User: The target is a pyridoxamine 5'-phosphate oxidase N-terminal domain-containing protein from the Terrabacteria group.

Target sequence: MNDVVKFLSENPVQYLATVGRDGKAKCRPFMFCFEKDGRLWFCTNNQKEVYADMQNNPYIEVCVSNAGFAWIRLNDKAVFENNMEVKQACLDNPIVKQQYQSADNPIFEVFYLVEGNATIADFSGNPPRQFEL

Starting nanobody, numbered sequentially: QVQLQESGGGLVQAGGSLRLSCAASGSSLFIYVSDWDRQAPGKQRELVATIISRFNIDYADSVKGRFTISRDNAKNTVYLQMNSLKPEDTAVYYCNARAYLLFLQGGSYWGQGTQVTVSS

Here is the predicted structure of the unmutated complex.
């Protein structure tokens, strides 16, 4: 597994920032699902503000730190896709299962990230490591 | 408090199979990464297998194709199916779980280890 996937998977409670429909920054806790086919997958509920924000402006940032005070930033474009295999796999997580129950739930949405980069930084004095998505 | 219980170790002939289990107990527990490590006598501990999701699984080169890691999320139990066992697989096997509890800080938890001995 590459370092981006490892960092996100080992630090599952992340923070996802959107541009609000009022033009202001919005941010909330978020969870990475997994990597599949070279894509980083996430899920959400289409009744949430975060979904409406991403429909209006798909550019987001995901950030999380680890216990060693390193952090990752993903600055990317969200692309929504009705993918039943991905939805079914997200339901392996019991938190996701409790919320949606079925991949057929009409409020259940999955998306992946494109057109961006990831950086992993820390306090070592070394420059941040760059990754293209 | 999260506790891990390993089982399934023992003595087996070369070419045989064993299935290790690692059951996690604790309320409102979400395990997001699980590992199996092993330590042979006089050797450094080594990572054997990692499971993050059904799509994100890794193995050490020395066990790839012979060992399979899996997880039953409903039971909070991780398995290591070990096939085509060799004497060099003789080691104490340790499970590790990284888990998040709702509204509580997550942590890393280790089992006590289970002995696997493979005889010629």

Reply: All structures and outcomes here come from calculation, and none from experiment.

User: What does F30L/Y32R do to the starting nanobody?

Reply: It is predicted to weaken binding, so the start remains the reference. In CDR1, F30 rests against the target's M31, N93, P94 and I95, which the smaller leucine only grazes. R32 gains hydrogen bonds to the backbone of target F32 and C33, apparently too little compensation.

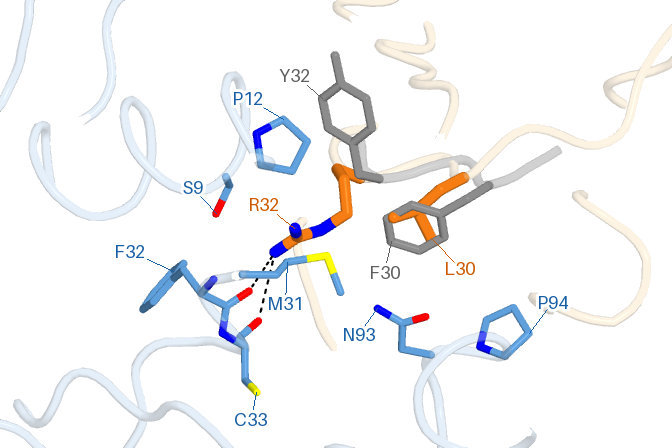
F30L/Y32R near target P12, M31, C33 and P94, with old side chains gray, new ones orange and target residues blue. In every panel, a dashed line is a polar contact in that particular model; the text follows the consensus of the predictions, so the two can differ.

User: How about S53A/F55I, in CDR2?

Reply: Predicted affinity falls sharply, and no reliable binding mode emerges. Both original residues touch the target's F34, and F55 also reaches K36 and A89, a surface that isoleucine may cover poorly.

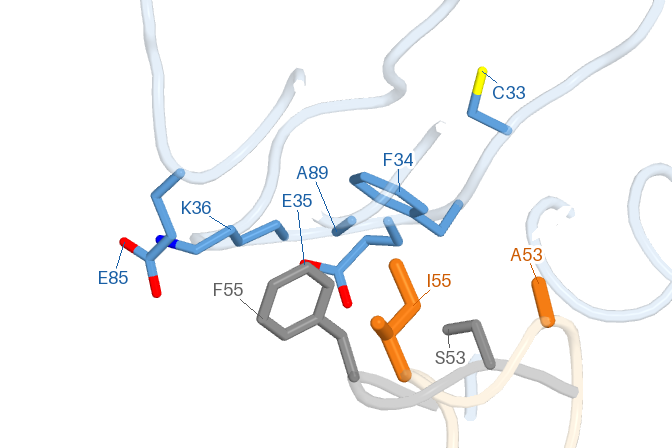
S53A/F55I overlaid on the reference pose, near target F34, K36 and A89.

User: And Y100L/G106R, in CDR3?

Reply: Predicted affinity rises, making this mutant the reference. L100 keeps tyrosine's contact with target V13 and adds P12. Where glycine made no lasting contact, R106 hydrogen-bonds to target N11 and leans on P12. Either edit could account for the gain.

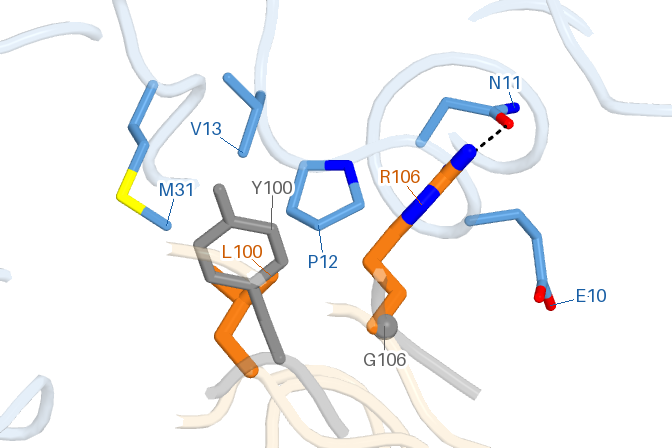
Y100L/G106R beside target N11, P12 and V13.

User: What happens with I52Y/F55Y?

Reply: Predicted binding is much stronger, and both edits join the reference. Y52 extends isoleucine's contacts with target M1 and S9 to E10. Y55 preserves the ring's packing, while its hydroxyl hydrogen-bonds to E85 on a target helix. Elsewhere, binder L29 meets I95, N56 meets V5 and framework N73 hydrogen-bonds to D92, although L100 leaves P12. The tyrosines plausibly suit these spots by combining a broad ring with a polar tip.

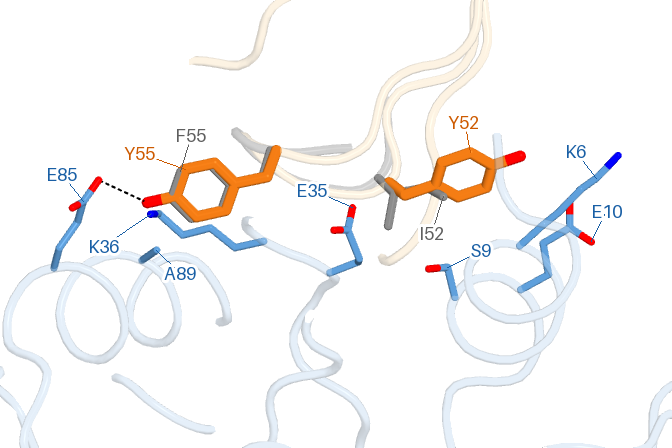
I52Y/F55Y near target S9, E10, K36 and E85.

User: What about I57V/L104Y?

Reply: Predicted affinity is essentially unchanged, so the reference stays. CDR2 position 57 loses a faint contact with target M1. In CDR3, Y104 reaches target I95 as well as V13, with no evident net benefit.

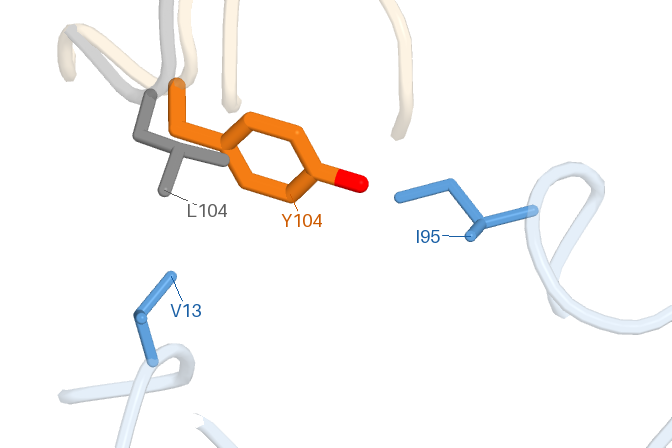
L104Y beside target V13 and I95.

User: How does Y52D/L100I fare?

Reply: The calculation strongly disfavors it and finds no dependable pose. Aspartate removes the ring lying against target M1, S9 and E10, and may repel that glutamate. Isoleucine's different branching could also disturb the contact with target V13.

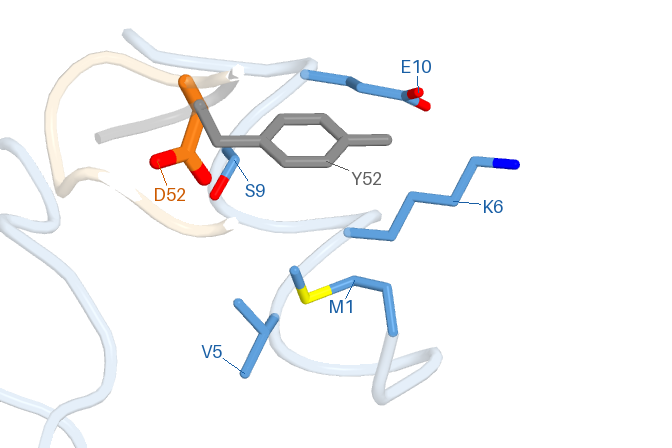
Y52D overlaid on the reference pose, near target M1, S9 and E10.

User: And S53A/R106N?

Reply: Predicted affinity decreases greatly. A53 only brushes target C33 and F34, while N106 loses arginine's hold on N11 and P12, probably for lack of reach. Binder L100 also slips from V13 to P12, and L29 leaves I95.

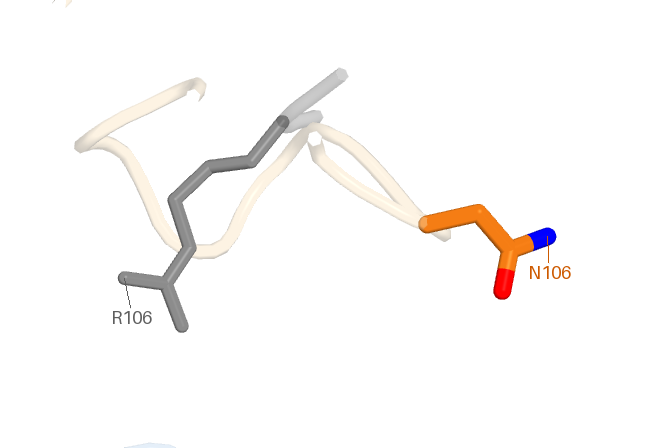
R106N with the earlier binder overlaid on the new pose, and no target residue near enough to draw.

User: What does R54Q/Y55R do?

Reply: It is predicted to weaken binding severely, leaving no trustworthy pose. Glutamine cannot form R54's salt bridge with target D92. Arginine at 55 gives up the aromatic ring and puts a positive charge near target K36, which may add to the cost.

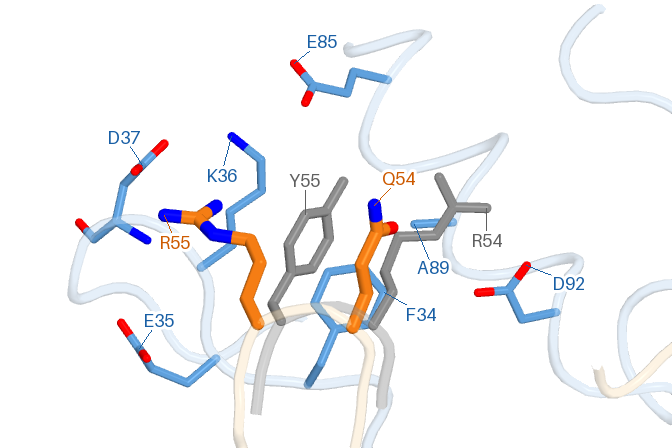
R54Q/Y55R overlaid on the reference pose, near target K36, E85 and D92.

User: How about D58G/L100F?

Reply: Predicted binding is weaker. In CDR2, glycine retains little of D58's contact with target M1. F100 touches both P12 and V13 on the target, but binder L104 loses V13 and L29 loses I95, so the ring may unsettle its neighbors.

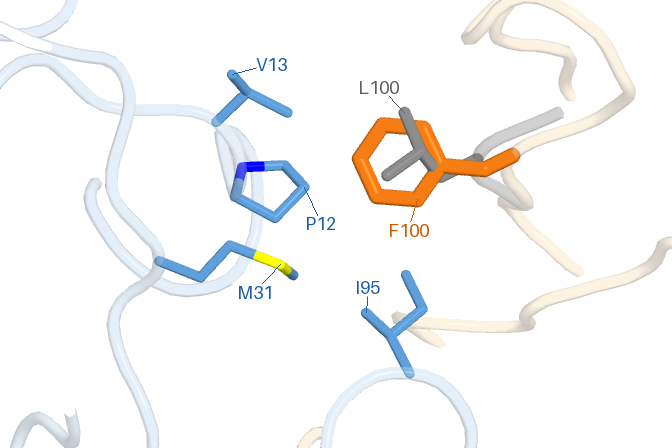
L100F near target P12, V13 and M31.

User: And Y55I/I57T?

Reply: This mutant is disfavored by the calculation. I55 still meets target F34 and K36 but loses A89 and the hydrogen bond to E85. T57 just skims target M1, as isoleucine did, which suggests that position 55 matters more.

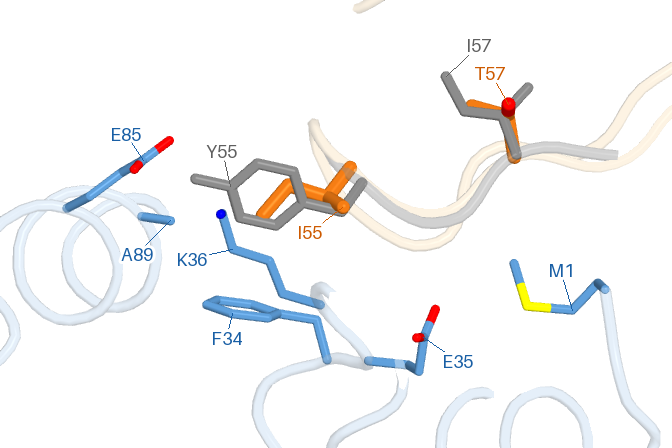
Y55I/I57T near target M1, F34, K36 and E85.

User: What comes of S34M/N56T?

Reply: Predicted affinity falls steeply. Binder position 34, in CDR1, makes no stable target contact with either side chain. N56 nestles against target M1, V5 and E35 and hydrogen-bonds to the E35 backbone, whereas threonine makes only glancing contacts. The pose shifts and binder F30 loses M31 and N93, perhaps because that bond serves as an anchor.

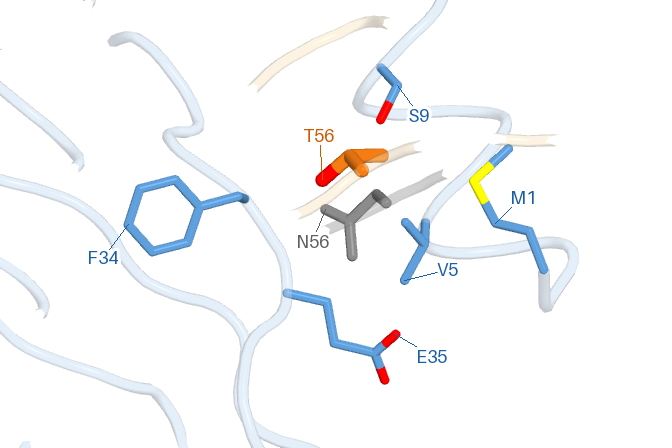
N56T near target M1, V5 and E35.

User: What about R54N/N56T?

Reply: Predicted binding is far weaker, with no convincing pose. The edits remove both the charge that pairs with target D92 and the amide that bonds to the E35 backbone, and either loss could be responsible.

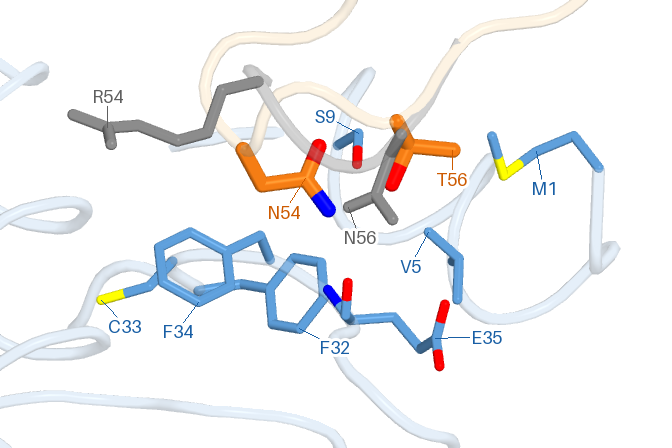
R54N/N56T overlaid on the reference pose, near target V5, F34 and E35.

User: How does Y52P/L100W turn out?

Reply: The calculation heavily disfavors it. P52 keeps target M1 and S9 but loses E10. W100 leaves target V13 for P12, M31, N93 and I95, while binder F30 loses M31, N93 and P94. The bulky tryptophan seems to compete with F30 for the same patch.

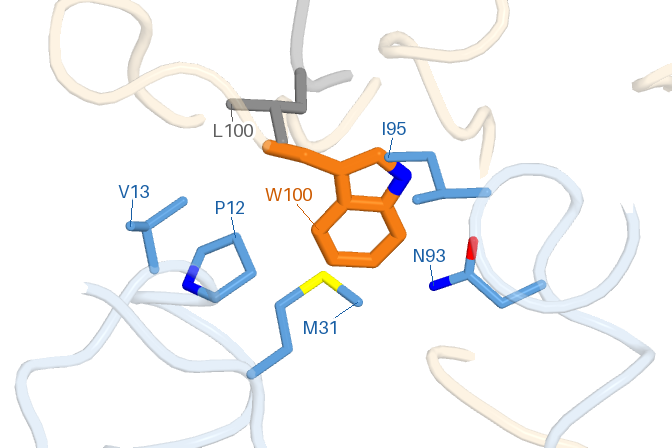
L100W near target P12, M31, N93 and I95.

User: And F30L/N56R?

Reply: Predicted affinity decreases substantially. L30 keeps only M31 and P94 of its target patch. R56 hydrogen-bonds to target N2 instead of the E35 backbone, while binder Y52 and D58 lose M1 and S53 loses F34. Arginine may be too long to let CDR2 sit closely.

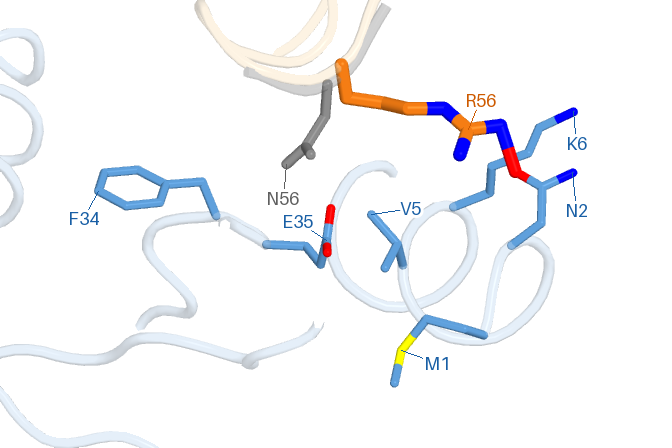
N56R near target M1, N2 and E35.

User: What does F30D/R54N do?

Reply: It is predicted to weaken binding greatly, and no credible pose remains. Aspartate brings a charge to the target's largely nonpolar M31, P94 and I95 patch, and asparagine forfeits the D92 salt bridge. Both are plausible causes.

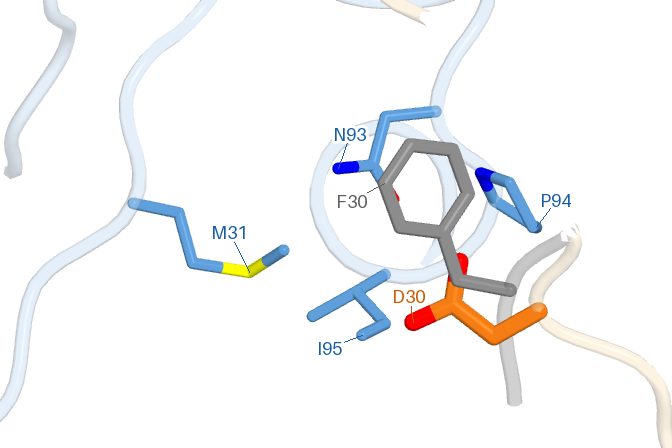
F30D overlaid on the reference pose, near target M31, P94 and I95.

User: How about F30I/S53R?

Reply: Predicted affinity falls. I30 holds target N93 and P94 but loses M31 and I95, and binder L104 leaves V13. R53 keeps the F34 contact and hydrogen-bonds to the target's C33 backbone, which seemingly does not offset the lost packing.

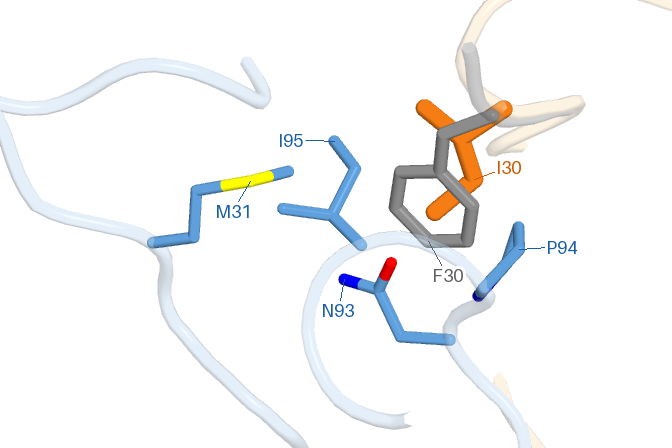
F30I near target M31, N93, P94 and I95.

User: Which design comes out best overall?

Reply: The reference carrying I52Y/F55Y/Y100L/G106R. Its predicted binding is much stronger than the start's, and its interface is modelled with confidence.

Final sequence: QVQLQESGGGLVQAGGSLRLSCAASGSSLFIYVSDWDRQAPGKQRELVATIYSRYNIDYADSVKGRFTISRDNAKNTVYLQMNSLKPEDTAVYYCNARALLLFLQRGSYWGQGTQVTVSS

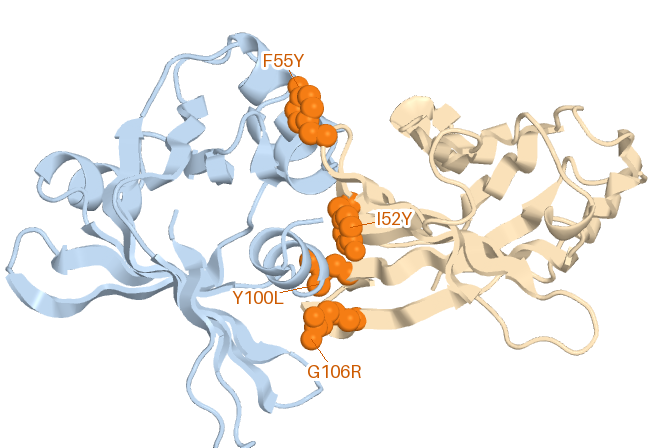
The final complex, with the target pale blue, the binder pale orange and the I52Y/F55Y/Y100L/G106R side chains as orange spheres.

User: What does this target want from a binder?

Reply: Since every edit came in a pair, preferences at single positions are inferences. The predictions favor an interface centered on CDR2: tyrosine at 52 against target M1, S9 and E10, serine at 53 beside F34, and arginine at 54 for D92. Position 55 suits a tyrosine that covers F34, K36 and A89 and bonds to E85, and 56 an asparagine for the E35 backbone.

On the flanks, they favor phenylalanine at 30 over the target's M31, P94 and I95 patch, leucine at 100 against V13, and arginine at 106 reaching N11 and P12. Binder R98 keeps its salt bridge with target E10, though it was never varied.

They argue against losing the rings at 30, 52 and 55, removing the arginines at 54 and 106, placing threonine or arginine at 56, or putting a large ring at 100. New hydrogen bonds appear to offer little when they come at the expense of existing packing.